Mutating a minibinder against a Tateyamaria ester cyclase

Target, the Tateyamaria ester cyclase (possibly one domain of it): MSEPYQRGATRAKKTSEILRAFYTEIWEKAQFDRIDDYFAPASTQSILVADRAVDVSEVREWMLILNRLVRDIKVRFIHAIDSGDWASAFLEVSCTSRTDGKAVVVYQQIMSRQADGVLVESYPQFDMLRFFEQLGQLPADVYPLLMGGNRLT

Starting minibinder, 80 residues: HSRLSREERREIRQDIQFVIVRIAFKIRVFFRLVRERAEAERSGSDPDDIEQLDRLIRMIFERIIELIIELVRLLRELAQ

The two are predicted to dock like this:
């Protein structure tokens, strides 16, 4: 005997599905007031200090600042892997510099864990060196220069 | 009411360091946004964009004040 489709029965979302929605709605569509839909308090690794988490309000602040530097953000998921409540994703972020109108392309990795449909741990790694090089705030070829042992001064 | 352990003091010092780094970061961003705002006014930018920029500047300033208050609280706690 087949059972009829149960209304209200839901399948737990994969963490990668939550991440895809986050990047679409927040990064691409700039719906920054909705960022609380995706993150628990104190759930995102600080860029500034290892082993410290920041609240979602600081992530939103960072996104607002980013949008003063660039426009027309597009995010492409190159790879995404789900394992239990965890996901890991490798992303391409492309946008336009507001300073000179040039294209900017950088990569981001993010590892995140969900609980009950909300991200409770996230570890983003945004390629800041390549980002600021392409914005013209760092010299061209800064990465090879630094790997050769030279200082920026 | 009790005196802090050595480990508790180390954790407070780490918290102080984190607050200081965040304040320093936000101060640099604040002044960049103020400069951006001045340029937008001179160039006759869209009033709606200037308003959004003013809201961001105010938000960041308020966050700096909150962090300074937290820093004072942590420093007082460490002094006990």
């Amino acid at each position: 005997m087949s059972e009829p489709y149960q209304r209200g029965a839901t399948r737990a979302k994969k963490t990668s599905e939550i991440l895809r929605a986050f990047y679409t709605e927040i990064w691409e569509k700039a719906q920054f007031d909705r960022i609380d839909d995706y993150f628990a308090p104190a759930s995102t690794q600080s860029i500034l200090v290892a082993d410290r988490a920041v609240d979602v309000s600081e992530v939103r602040e960072w996104m607002l600042i980013l949008n003063r530097l660039v426009r027309d953000i597009k995010v492409r998921f190159i790879h995404a892997i789900d394992s239990g409540d965890w996901a890991s994703a490798f992303l391409e972020v492309s946008c336009t510099s507001r300073t000179d109108g040039k294209a900017v392309v950088v990569y981001q990795q993010i590892m995140s864990r969900q609980a009950d449909g909300v991200l409770v741990e996230s570890y983003p790694q945004f390629d800041m060196l390549r980002f600021f090089e392409q914005l013209g705030q760092l010299p061209a070829d800064v990465y090879p220069l630094l790997m050769g042992g030279n200082r920026l001064t | 009411h009790s005196r802090l352990s050595r480990e508790e003091r180390r954790e407070i010092r780490q918290d102080i360091q984190f607050v200081i780094v965040r304040i320093a970061f936000k101060i640099r961003v604040f002044f960049r946004l103020v400069r951006e705002r001045a340029e937008a006014e001179r160039s006759g930018s869209d009033p709606d964009d200037i308003e959004q920029l003013d809201r961001l500047i105010r938000m960041i300033f308020e966050r700096i004040i909150e962090l300074i208050i937290e820093l004072v609280r942590l420093l007082r706690e460490l002094a006990q």

The site on the target combines a strand-and-loop stretch, roughly Ser46 to Asp55, with a helix running through Glu58, Glu61, Ile65 and Arg68. The binder's first helix reaches both parts, while its second lies against the target helix. All structures and binding effects here are computed, so they may be mistaken. Each design is made from, and compared with, the best so far, called the parent.

The way I see it, Q14K with E66R is a predicted gain for binding. On the binder's first helix, Gln14 hydrogen-bonds to target Arg52 through the backbone, whereas Lys14 rests against Arg52 and forms a salt bridge with target Asp51. Binder Glu11 also pairs with Arg52, and binder Arg63 switches its salt bridge from target Glu58 to Glu61. Position 66, on the second helix, makes no lasting contact either way, though its positive charge may suit this acidic region. Both mutations enter the parent.

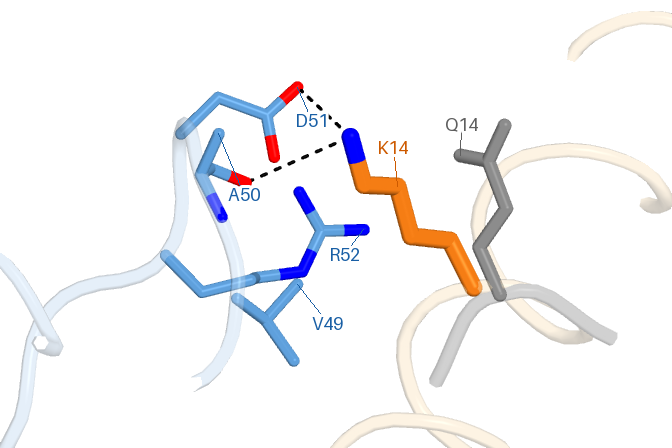
Q14K near target Val49, Ala50, Asp51 and Arg52, with the old side chain gray, the new one orange and target residues blue. Here and below, any dashes link polar atoms that lie close in one sampled model; the text follows the consensus of the predictions, so the two can differ.

Computed against the parent, R32K with D49V is strongly negative for binding. In the parent, binder Arg32 leans on target Leu69 and binder Asp49 pairs with target Arg68. The variant cannot be placed reliably. Lysine keeps the charge at 32, but valine cannot form a salt bridge, which may be the greater cost.

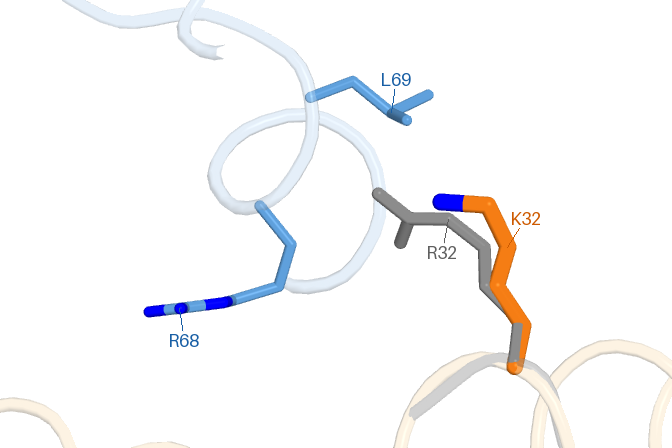
R32K, laid onto the parent's pose, near target Arg68 and Leu69.

The predicted consequence of E11T, E36K and M59S is greatly weakened binding. Binder Glu11 and Glu36 normally pair with target Arg52 and Arg68, while binder Met59 lies on target Glu61 and Leu64. No dependable pose emerges. Both acids are gone, lysine may repel Arg68, and serine offers little hydrophobic surface.

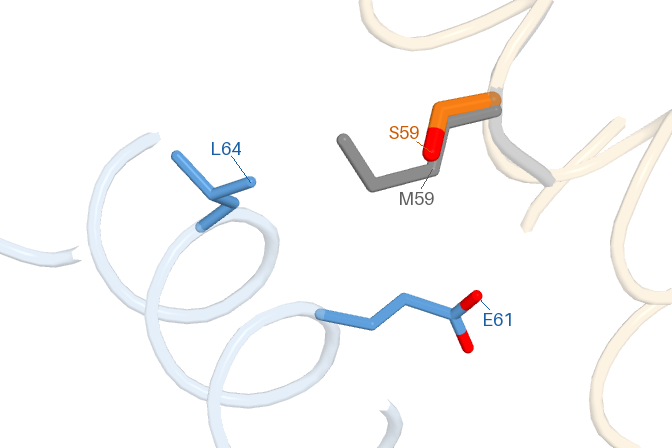
M59S, laid onto the parent's pose, near target Glu61 and Leu64.

Introduced into the binder, F18Y and V21L give a predicted affinity that is badly compromised. Binder Tyr18 keeps phenylalanine's contacts with target Ser46, Val49 and Arg52 and adds a hydrogen bond to Ser46. However, binder Leu21 only grazes target Leu48, where valine sat snugly, and Arg52 loses the binder's Glu11 salt bridge and Lys14 packing. The new hydrogen bond apparently cannot cover these losses.

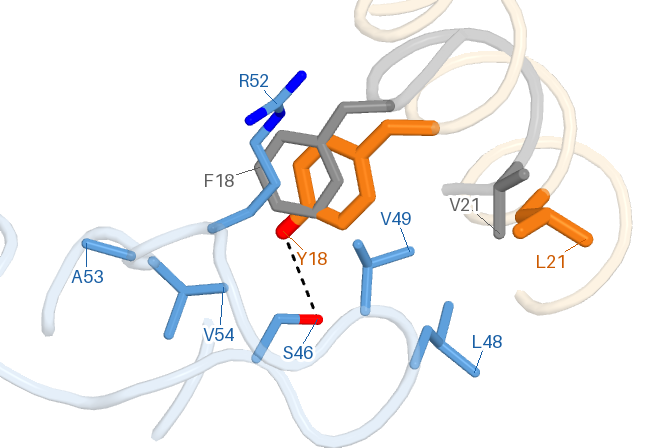
F18Y and V21L near target Ser46, Leu48, Val49 and Arg52.

In the E11I, F18W, I60T variant, the modelled bond with the target is far weaker than in the parent. Its placement is uncertain, so only the old contacts guide us. Isoleucine cannot replace binder Glu11's salt bridge to target Arg52, tryptophan may crowd binder Phe18's niche, and threonine brings polarity where binder Ile60 meets target Glu61 and Ile65.

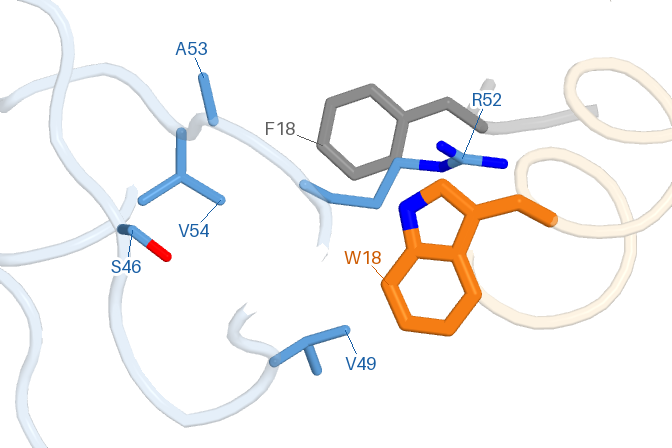
F18W near target Ser46, Val49 and Arg52.

For the binder carrying F18S, R22Y and R32E, predicted association is heavily disfavored relative to the parent. Binder Tyr22 trades arginine's salt bridge with target Glu58 for a hydrogen bond and spreads over target Ile47, Val49 and Val54. But binder Ser18 retains only target Arg52, and binder Glu32 lets go of target Leu69. The binder shifts, and its Glu11 and Asp15 both release Arg52, probably outweighing the new packing.

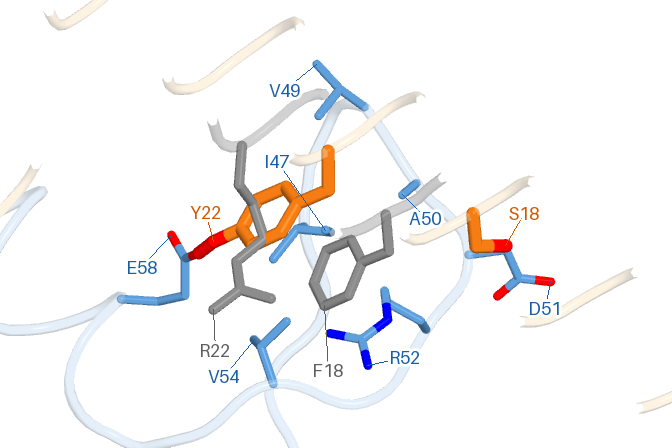
R22Y and F18S near target Ile47, Val49, Arg52, Val54 and Glu58.

As I read it, Q52Y with I60P is a large predicted loss for binding. Binder Gln52 has no regular partner, whereas binder Ile60 sits against target Glu61 and Ile65. The variant finds no convincing pose. Proline is the likelier cause, since it lacks the backbone NH that the second helix needs.

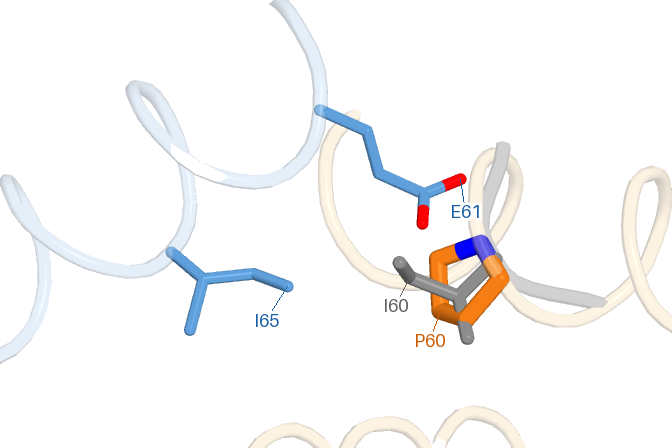
I60P, laid onto the parent's pose, near target Glu61 and Ile65.

Set against the parent, R32N with L56M computes as sharply negative for binding. Binder Arg32 ordinarily covers target Leu69, and binder Leu56 fits against target Leu64 and Arg68. Asparagine may be too short for the first job, while methionine stays hydrophobic. With no trustworthy pose, their effects cannot be separated.

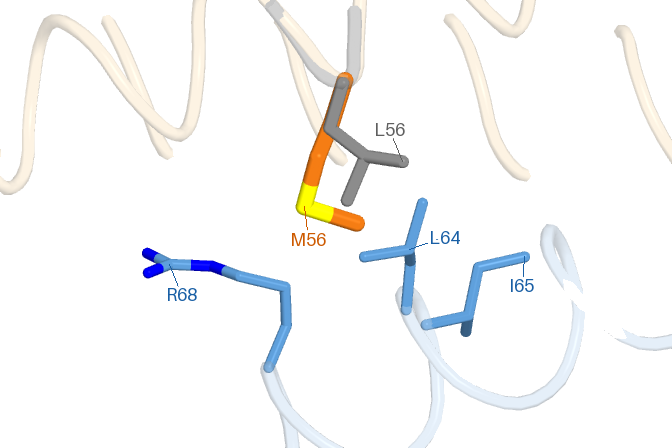
L56M near target Leu64, Ile65 and Arg68.

The expected consequence of K14E and V21R is weakened binding. Binder Glu14 gives up lysine's contacts with target Asp51 and Arg52, and binder Arg21 abandons target Leu48; neither finds a stable partner. An acid probably suits Asp51 poorly, just as a charged group suits a leucine surface poorly.

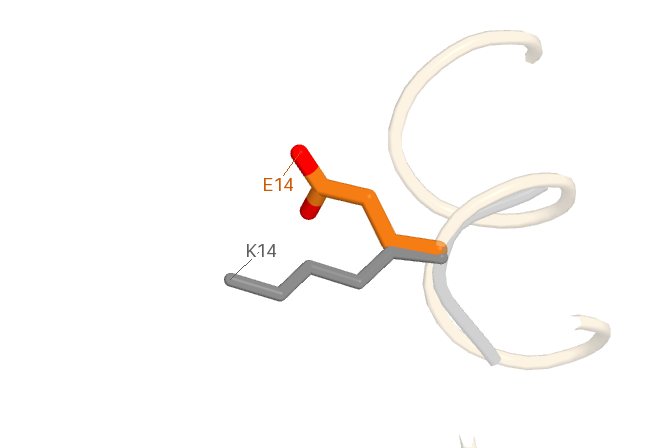
K14E, with the parent laid onto the new pose and no target residue near enough to draw.

Placed in the binder, R22E and E36A leave the predicted affinity severely compromised. They remove the salt bridges from binder Arg22 to target Glu58 and from binder Glu36 to target Arg68. The modelled complex is unreliable, but setting one acid opposite another plausibly adds repulsion.

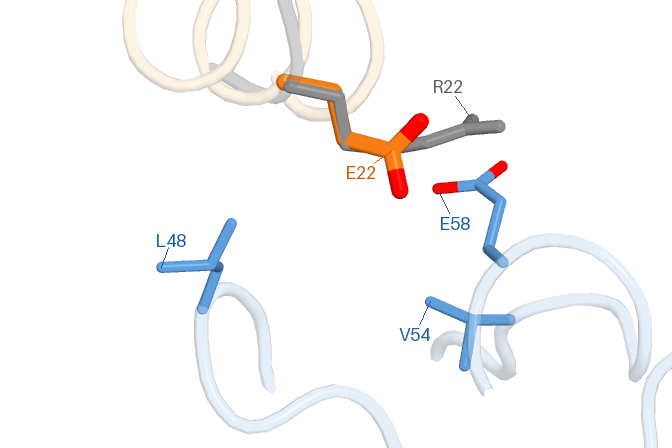
R22E, laid onto the parent's pose, near target Leu48, Val54 and Glu58.

In the K14N, L56Q variant, the expected hold on the target is much weaker than the parent's. Asparagine lacks the charge that binder Lys14 offers target Asp51, and glutamine puts a polar amide where binder Leu56 meets target Leu64 and Arg68. Either could explain why the binder has no well-defined position.

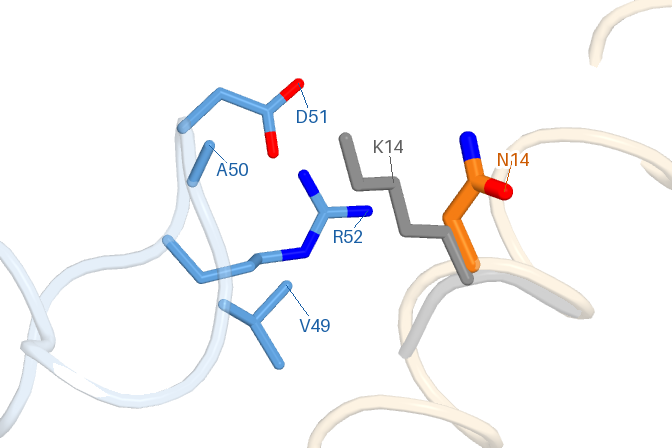
K14N, laid onto the parent's pose, near target Asp51 and Arg52.

For the binder carrying L53R and R63H, modelled association is strongly disfavored. Binder Leu53 normally rests on target Arg68, which another arginine may repel. Binder Arg63 hydrogen-bonds to target Ser57, lies along Glu58 and pairs with Glu61, a lot to ask of a shorter, mostly neutral histidine. No credible pose results.

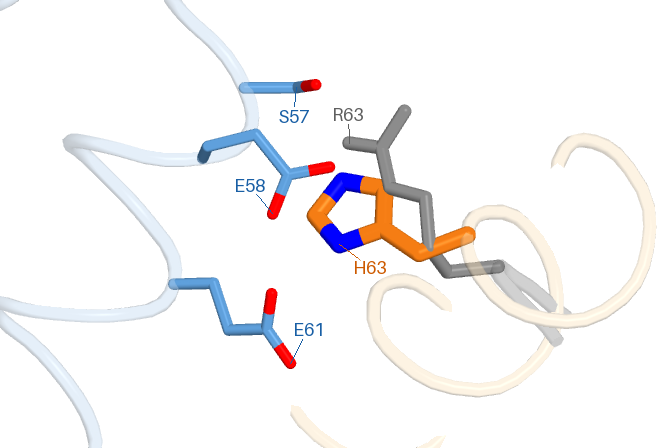
R63H near target Ser57, Glu58 and Glu61.

To my eye, E11D with F25Y and D49G is a major predicted loss for binding. Binder Asp11 keeps the salt bridge to target Arg52 but not the backbone hydrogen bond. Binder Tyr25 leaves target Leu48 and merely brushes Trp62 and Ile65, while binder Gly49 drops target Arg68. The binder's Lys14 and Phe18 also slip off Arg52, and its Arg63 loses its bridge to target Glu61, suggesting a general loosening.

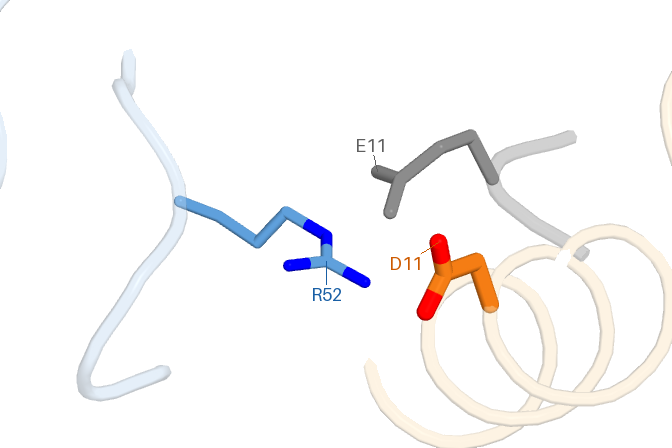
E11D near target Arg52.

Computed against the parent, L56M with R63A is markedly negative for binding. Binder Met56 preserves leucine's contacts with target Leu64 and Arg68. Binder Ala63, however, loses target Ser57 and Glu58 and scarcely reaches Glu61, and binder Ile60 comes off target Ile65. This points toward the missing arginine, though it does not clear methionine.

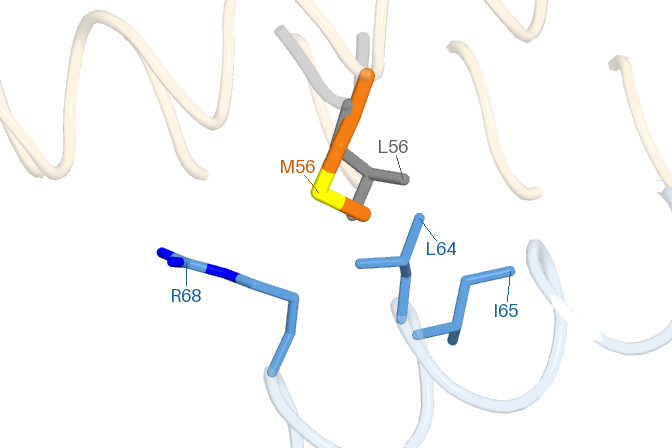
L56M near target Leu64, Ile65 and Arg68.

The modelled consequence of F18H, R22Q and R32E is much weaker binding. Histidine makes binder Phe18's contact with target Val49 more polar, glutamine removes binder Arg22's salt bridge to target Glu58, and glutamate shortens the side chain facing target Leu69. These remain inferences, because the pose is unresolved.

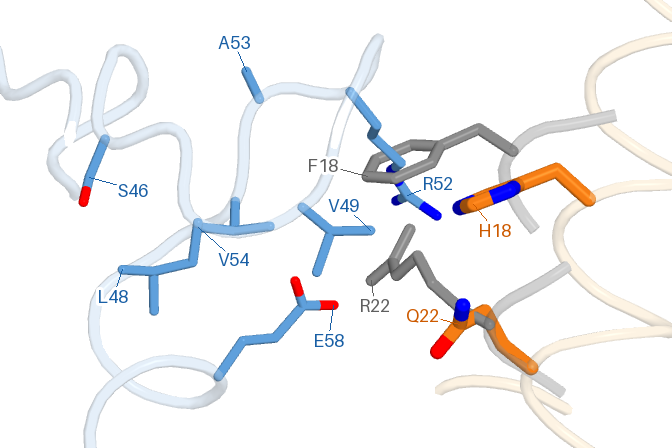
F18H and R22Q near target Ser46, Val49, Arg52 and Glu58.

Introduced together, V21W, K26F and M59L give a predicted affinity that is improved. Binder Val21 touches only target Leu48, but Trp21 spans Ile47, Leu48, Val49 and Trp62. Binder Phe26 surrenders lysine's salt bridges to target Glu58 and Glu61 and lies against Glu58, Trp62 and Ile65. Binder Phe25 joins it on Trp62 and Ile65, while binder Phe18 exchanges target Val49 for Ala50. Binder Leu59 only skims the target helix where methionine packed. The enlarged aromatic cluster probably buries enough hydrophobic surface to repay the lost charge pairs. All three mutations are kept.

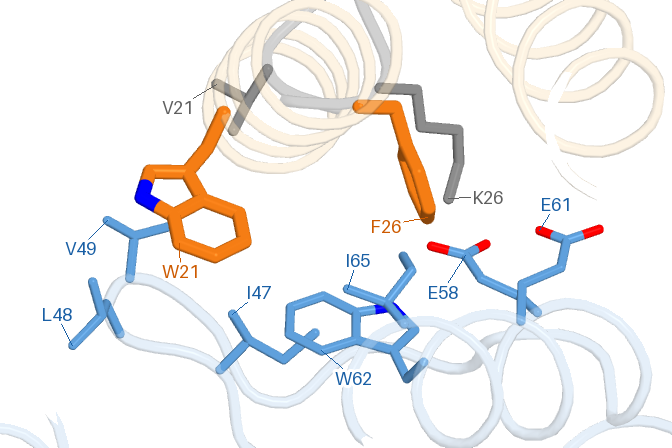
K26F and V21W near target Ile47, Leu48, Val49, Glu58, Trp62 and Ile65.

The best design overall carries Q14K, V21W, K26F, M59L and E66R, and is predicted to bind far better than the start. In its confidently modelled complex, binder Arg66 pairs with target Glu61, and binder Lys14 still rests on target Arg52 but no longer bridges to Asp51.

Final sequence: HSRLSREERREIRKDIQFVIWRIAFFIRVFFRLVRERAEAERSGSDPDDIEQLDRLIRLIFERIIRLIIELVRLLRELAQ

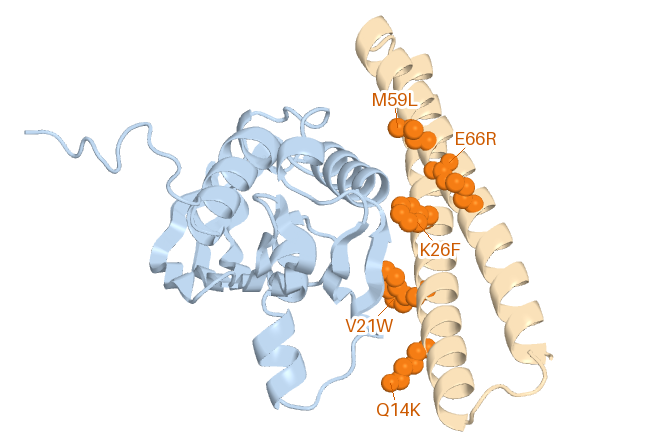
The final complex, target pale blue and binder pale orange, with side chains that differ from the start as orange spheres.

The predictions favor a hydrophobic center bordered by matched charges, though mutations always came in groups, so individual preferences are inferred. On the binder's first helix, Phe18, Trp21, Phe25 and Phe26 cover the target's Ile47 to Ala50 stretch, Trp62 and Ile65, helped by Val29. On the second, Leu53, Leu56 and Ile60 supply aliphatic packing against target Leu64, Ile65 and Arg68.

Around this center, the predictions favor acids at binder positions 11 and 15 for target Arg52, and at 36 and 49 for target Arg68. They favor arginines at binder 22, 63 and perhaps 66 for target Glu58 and Glu61, lysine at 14 beside target Arg52, and arginine's long stem at 32 over target Leu69. Avoid like charges facing each other, polar or small replacements at the hydrophobic contacts, and proline within a helix. Even close relatives of binder Phe18 appear only in poorer designs, and the one improved design that sacrifices a residue's salt bridges outright gains broad aromatic packing in return.